The target is an HTH merR-type domain-containing protein, with this sequence: MSQNVPKKQACFPIRVVMEMTNLTARQIRYYEEQGLIKPKRNEGNQRMFSLEDVERFHLIRSYIEKGVNIAGIKAILATSESEETKRD

The starting design is a minibinder of 89 residues: SKLILKKLEVHEDKKQLVYVLIFEDSKGNKYNLYVLVNKIEKRYRAFFMDYNGDVKKYTIKKKYVMKIISRADGMTEKELEEYLDSIAQ

Here is the predicted structure of the unmutated complex.
Amino acid sequence: MSQNVPKKQACFPIRVVMEMTNLTARQIRYYEEQGLIKPKRNEGNQRMFSLEDVERFHLIRSYIEKGVNIAGIKAILATSESEETKRD
Amino acid sequence: SKLILKKLEVHEDKKQLVYVLIFEDSKGNKYNLYVLVNKIEKRYRAFFMDYNGDVKKYTIKKKYVMKIISRADGMTEKELEEYLDSIAQ
């Protein structure tokens, strides 16, 4: 079973992510420009996204549907990331 | 040369099911085949990424989802692309 598949492993090119998220390439690039998503680059300098990135795109869409602007989404995602990496 | 399946990953959520097949040819070049099932819209697509990173998209019927997955291992790149072309809408 592939239940332990790393969510952070970058394996999806942008055309696949467009299908997985129903986002356009322009929307994906815009969210990257805004710092909401930080994909890795492969040897050919192409964006490669992880499952975590896809989940993040779904979250971004859900907040947009609720009327949250980009600045608000960025703040929400930054708070969640800080809590995830917080050490005691 | 034949594409040898090295890894098969399955990712599923409420909206979709994604199969990721990772192949290598005899020279060690990496190829990826993605088979996506959209459960909400009942849409089925395959994406094939060659070793240069070029991605081709194929819209397919549901009946071909598992056929692609079961048959791709051991095809050459050309054979796989021709197969995908033959079943694409």

The binder lays its β-strands across a target helix bearing Arg15, Val16, Glu19 and Met20, and across the preceding loop with Cys11, Phe12 and Pro13. The target's Val5, Gln46, Met48 and Leu51 round out a site that mixes hydrophobic surface with polar groups. The structures and binding effects described here all come from computation, so they are plausible estimates and not measurements. From here on, residues belong to the binder unless marked as the target's.

The first candidate changes Leu36 to Phe, which is predicted to weaken binding greatly. Leu36, on the third strand, rests against the target's Val16, Glu19 and Met20. With Phe there, the binder cannot be placed reliably on the target. A rigid ring may be too bulky for a spot this close to the helix.

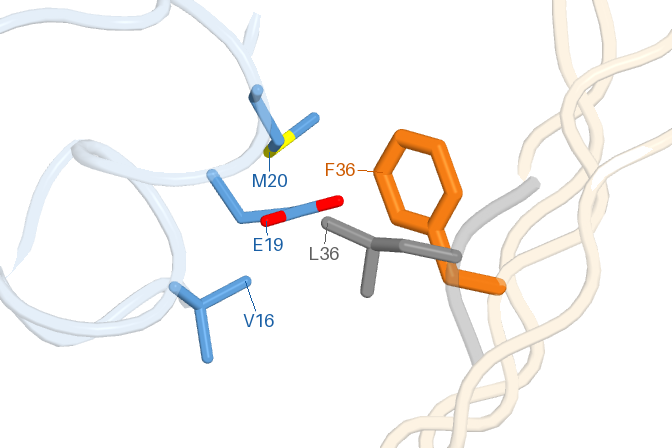
Leu36 to Phe beside the target's Val16, Glu19 and Met20, with the old side chain in gray, the new one in orange and target residues in blue. Each close-up shows one of several predicted models, with close polar atoms joined by dashes; the discussion ignores those that don't recur across predictions.

Pairing Leu36 to Arg with Arg43 to His brings a large predicted loss. The starting design has a hydrophobic contact at position 36 and a salt bridge from Arg43, on the fourth strand, to the target's Glu19. The candidate has no dependable binding geometry. Putting a charge against the target's Val16 could be costly, as could giving up the bridge, but this pair cannot separate the two.

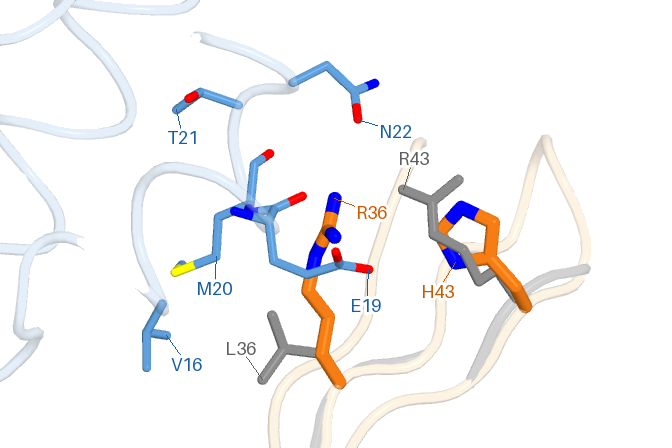
Leu36 to Arg and Arg43 to His, overlaid on the earlier design's pose, with the target's Val16, Glu19, Met20, Thr21 and Asn22.

With Gln16 to Tyr and Tyr34 to Trp, the modelled interface improves. On the second strand, Tyr16 still touches the target's Met20, but its hydrogen bond moves from that residue's backbone to the backbone of target Glu19. On the third strand, Trp34 does what Tyr34 did, hydrogen bonding to the backbone of target Cys11 and covering the target's Phe12, Pro13 and Val16.

Elsewhere, Glu9 gains a hydrogen bond to target Gln9 and His11 reaches the target's Cys11 and Phe12, while Val20 and Val55 lose contact with that loop. Either mutation could be responsible, and both pass into the running best.

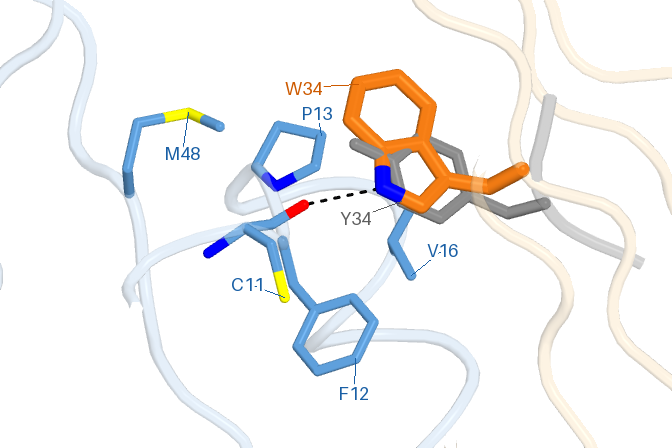
Tyr34 to Trp among the target's Cys11, Phe12, Pro13, Val16 and Met48.

Changing Arg43 to Met and Phe47 to Tyr is predicted to be very damaging. Phe47, on the fourth strand, lies over the target's Arg15, Val16 and Glu19, where an added hydroxyl might lack room or a partner. Met also cannot form the salt bridge that Arg43 makes. No trustworthy complex emerges to show which matters more.

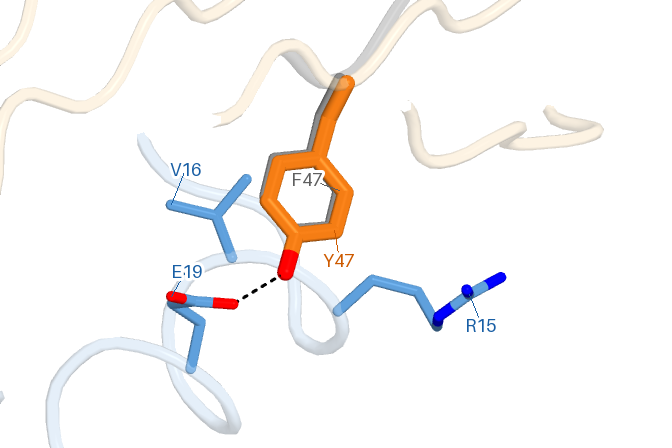
Phe47 to Tyr against the target's Arg15, Val16 and Glu19.

Next, Tyr16 to Leu with Trp34 to Tyr is predicted to strengthen binding greatly. Leu16 gives up the hydrogen bond to the target backbone and simply leans on target Met20, while Tyr34 keeps the contacts that Trp made. Val20 and Val55 regain the target's Phe12 and Pro13, respectively, as His11 and Val18 lose touch with that loop. Val10 adds a backbone hydrogen bond with target Val5.

This becomes the running best. It differs from the start only by Gln16 to Leu, so that mutation accounts for the predicted gain so far, perhaps because a hydrophobic partner suits methionine better than an amide does.

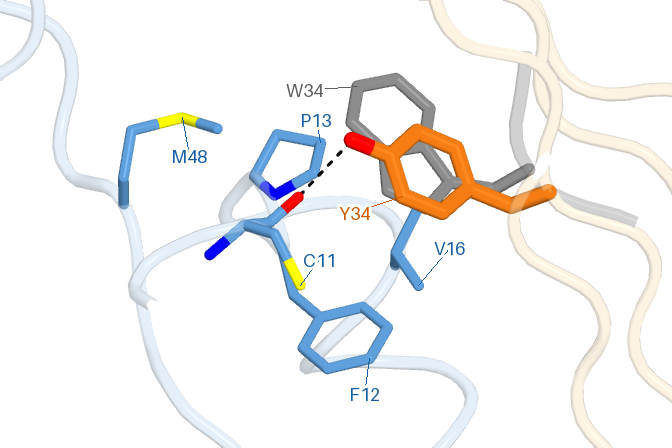
Trp34 to Tyr with the target's Cys11, Phe12, Pro13, Val16 and Met48.

The modelled interface deteriorates sharply with Leu36 to Ala and Asp54 to Ala. Ala36 no longer reaches target Val16 and only grazes target Glu19, against which Arg45 also stops packing. Asp54, on the fifth strand, has just a faint contact with target Gln46 to lose. The gap left at position 36 is therefore the likelier cause, though it is not tested alone.

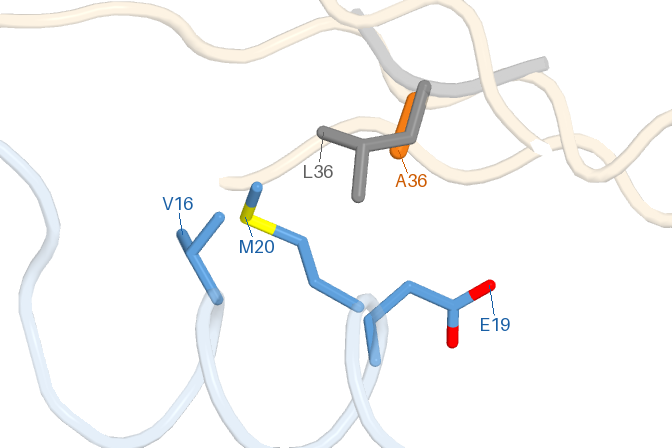
Leu36 to Ala facing the target's Val16, Glu19 and Met20.

Combining His11 to Gln with Lys56 to Gly gives a large predicted loss. On the first strand, Gln11 keeps target Leu51 but lets go of target Val5. Nearby, Leu8 loses the target's Ser2 and Gln3, and Glu9 loses its bond to target Gln9. New contacts from Asp13 and Lys14 to target His58 do not make up for this. Position 56 only brushes target Arg15 either way, although glycine could loosen the fifth strand.

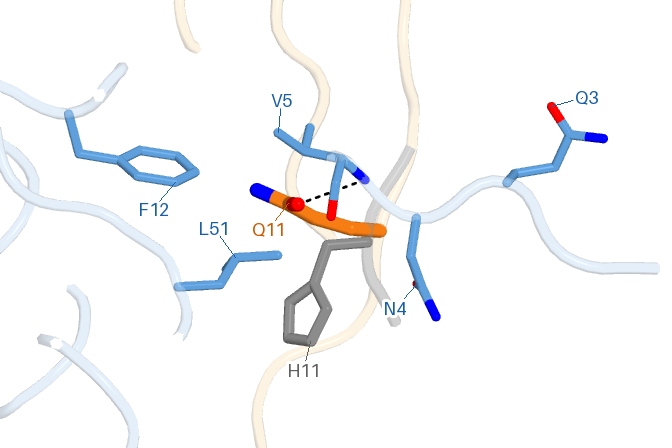
His11 to Gln near the target's Gln3, Asn4, Val5, Phe12 and Leu51.

Leu36 to Lys, on its own, is predicted to be severely damaging. The side chain leaves the target's Val16 and Glu19 and instead hydrogen bonds to target His58 and the backbone of target Met20. The whole binder shifts, breaking the bond from Tyr34 to target Cys11 and pulling Leu16 off target Met20. The charged tip seems to find polar partners at the expense of the original fit.

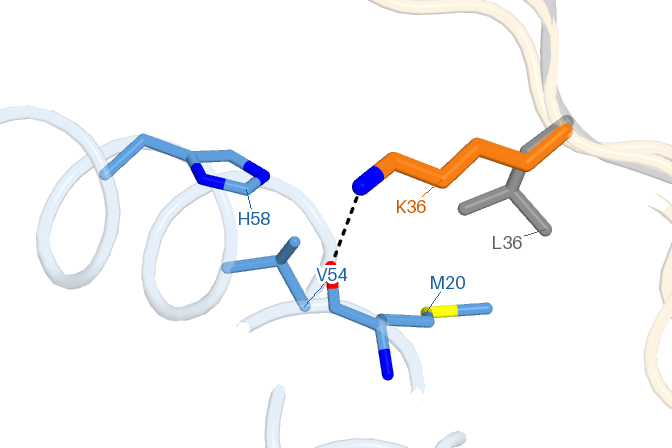
Leu36 to Lys, with the old binder overlaid on the new pose, beside the target's Met20, Val54 and His58.

Leu16 to Met together with Lys57 to Tyr leaves predicted binding about the same. On the fifth strand, Tyr57 replaces a positive charge near target Arg15 with a ring that rests against it, which looks helpful. However, Met16 only skims target Met20, and the backbone of Val55 loses its hydrogen bond to target Arg15. These effects may cancel, and neither mutation is kept.

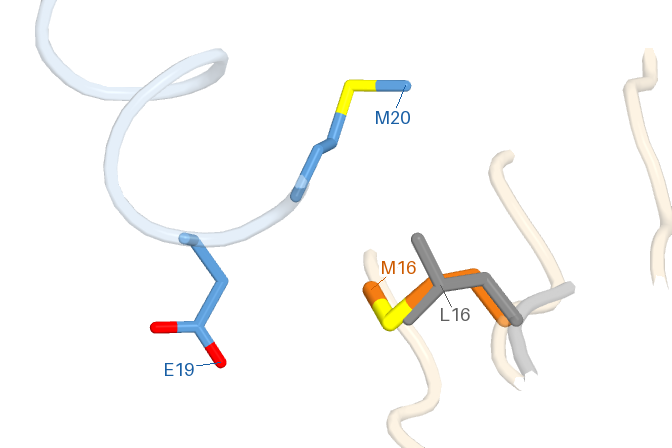
Leu16 to Met next to the target's Glu19 and Met20.

A candidate carrying Tyr34 to Val and Gly53 to Ala is predicted to weaken binding drastically. It yields no reliable complex, so only the old contacts offer clues. Valine lacks both the ring that covers the target's Phe12, Pro13 and Val16 and the hydroxyl that can reach target Cys11. The backbone of Gly53, on the fifth strand, bonds to target Gln46, and alanine might disturb that geometry.

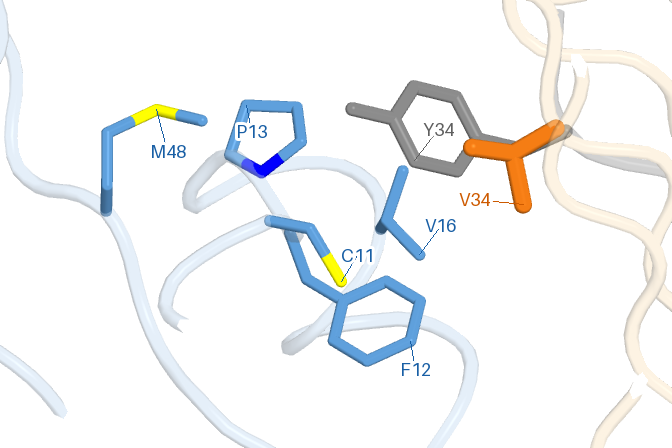
Tyr34 to Val with the target's Cys11, Phe12, Pro13, Val16 and Met48.

Met49 to Ile produces a large predicted loss. Met49 extends from the fourth strand to the target's Pro13 and Met48, and with Ile the binder's placement becomes uncertain. Both residues are hydrophobic, so shape is the probable issue: isoleucine branches near the backbone and lacks methionine's flexible reach.

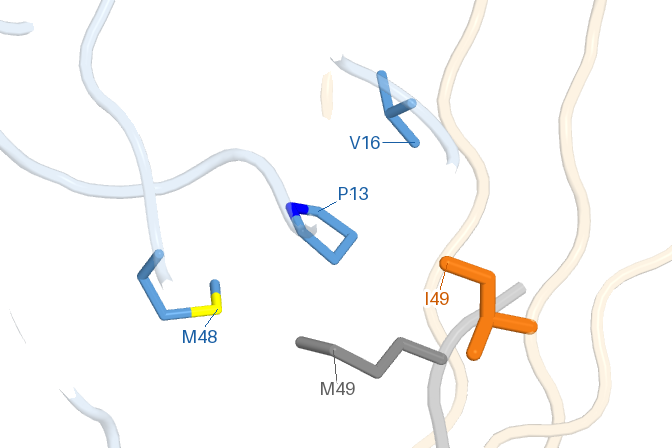
Met49 to Ile beside the target's Pro13, Val16 and Met48.

After His11 to Met, the modelled interface deteriorates badly. Met11 keeps the target's Val5 and Leu51 and even adds target Phe12, so its own contacts do not explain the result. The cost may lie along the strand, where Leu8 loses its packing on target Ser2 and its backbone pairing with target Gln3, and Glu9 loses its bond to target Gln9. The candidate containing Gln11 shows the same losses.

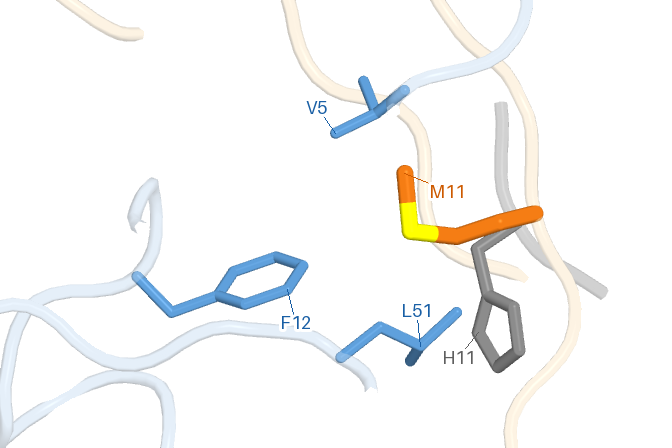
His11 to Met among the target's Val5, Phe12 and Leu51.

Val10 to His is predicted to be advantageous. Val10 already pairs its backbone with the target's Gln3 and Val5, as neighboring strands do in a sheet. His10 preserves this and puts its side chain to work, hydrogen bonding to the target's Ser2, Asn4 and Gln3 backbone while lying against target Asn4. A polar ring appears to suit this polar N-terminal stretch. Although His11 loses contact with target Val5, His10 joins the running best.

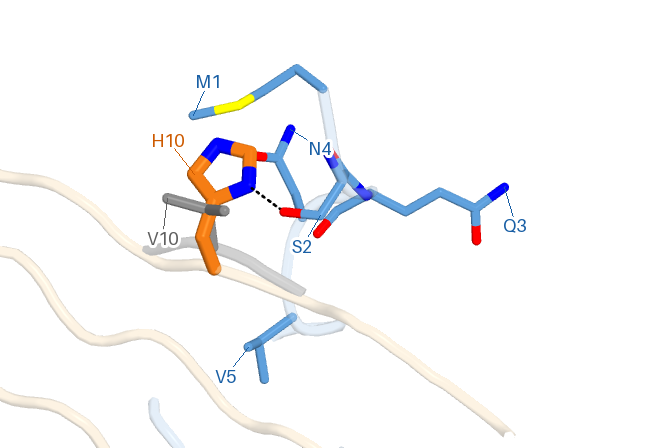
Val10 to His along the target's Met1, Ser2, Gln3, Asn4 and Val5.

Taking His10 to Val and His11 to Arg is predicted to weaken binding substantially. Position 10 falls back on backbone pairing alone. Arg11 touches the target's Val5 and Leu51 and forms a salt bridge with target Glu55, yet this does not rescue the candidate. Losing the hydrogen bonds of the His10 side chain probably explains part of the drop, and the share due to Arg11 is unclear.

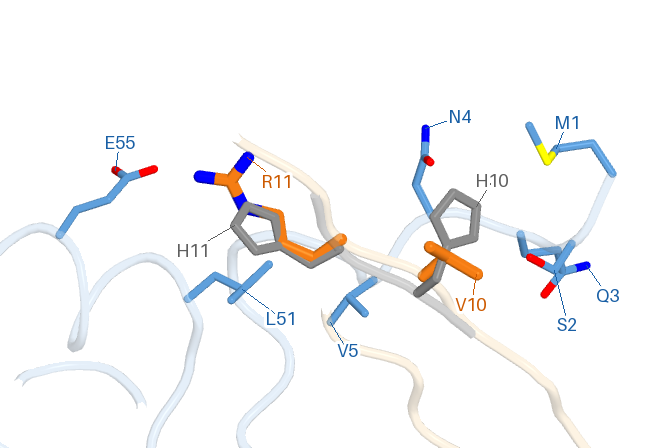
His10 to Val and His11 to Arg with the target's Met1 through Val5, Leu51 and Glu55.

His10 to Ile plus Asn32 to Lys is a predicted loss. Ile10 retains the backbone pairing and touches target Ser2, but its side chain cannot hydrogen bond. Position 32, on the third strand, hardly meets the target with either residue. That points toward the missing histidine, without clearing Lys32.

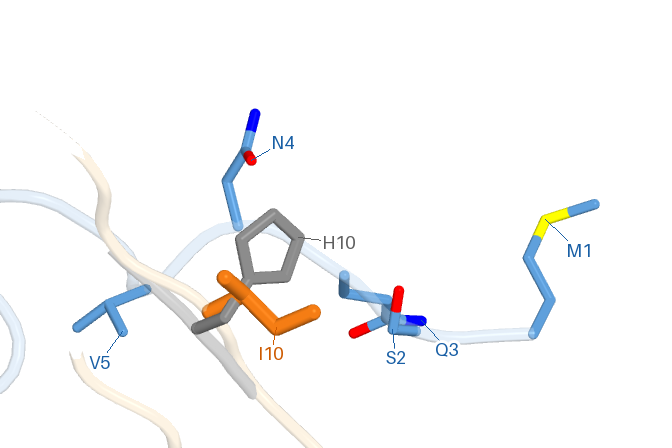
His10 to Ile along the target's Met1, Ser2, Gln3, Asn4 and Val5.

His11 to Asn is predicted to be tolerated, with no clear change in binding. Asn11 maintains the contact with target Leu51, while His10 stops packing against target Asn4. A compact polar residue seems able to stand in here, but the running best keeps His11.

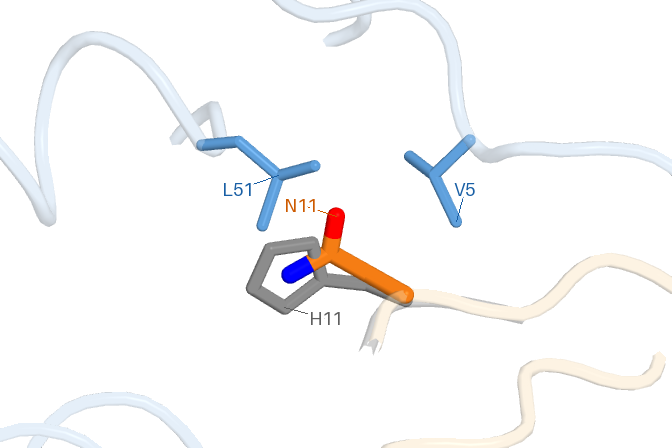
His11 to Asn near the target's Val5 and Leu51.

Arg43 to Met makes little difference to predicted binding and is not carried forward. The salt bridge to target Glu19 disappears, and Met43 finds no lasting contact. The bridge may be dispensable because Arg45 pairs with the same glutamate. This casts suspicion on Phe47 to Tyr in the earlier pair, although that candidate comes from a different running best.

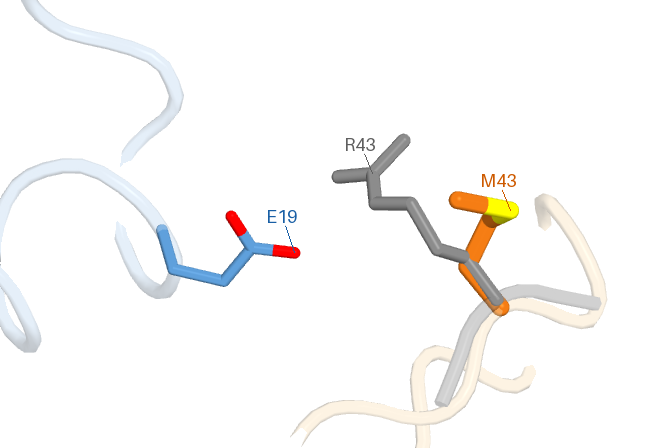
Arg43 to Met beside the target's Glu19.

The best design overall carries Val10 to His and Gln16 to Leu. Its interface is modelled with confidence, and it represents a large predicted gain over the start.

Its sequence is: SKLILKKLEHHEDKKLLVYVLIFEDSKGNKYNLYVLVNKIEKRYRAFFMDYNGDVKKYTIKKKYVMKIISRADGMTEKELEEYLDSIAQ

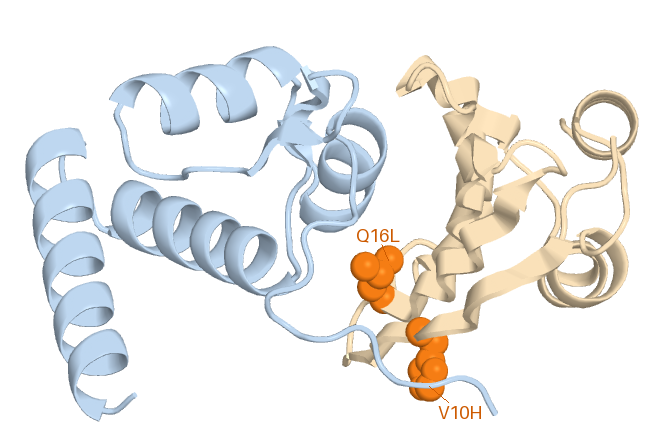
The final complex, with the target in pale blue, the binder in pale orange and the side chains from Val10 to His and Gln16 to Leu as orange spheres.

The predictions favor a binder that covers the target's helix and adjoining loop with closely fitted hydrophobic side chains. That means Leu36 against target Val16, Leu16 against target Met20, and a flexible Met49 against the target's Pro13 and Met48. Position 34 appears to need an aromatic residue that can donate a hydrogen bond to the backbone of target Cys11, with Tyr in the best design, and Phe47 is best left in place over the helix. They also favor a first strand that pairs with the target's N-terminus, with His10 adding side-chain hydrogen bonds and a compact His or Asn at position 11. The salt bridge from Arg43 looks optional while Arg45 is present.

The changes to avoid are an aromatic, charged or probably very small residue at position 36, branching near the backbone at position 49, and long side chains at position 11. Against this target, an extra local contact is not predicted to pay if it comes with a shifted binder or a loosened first strand.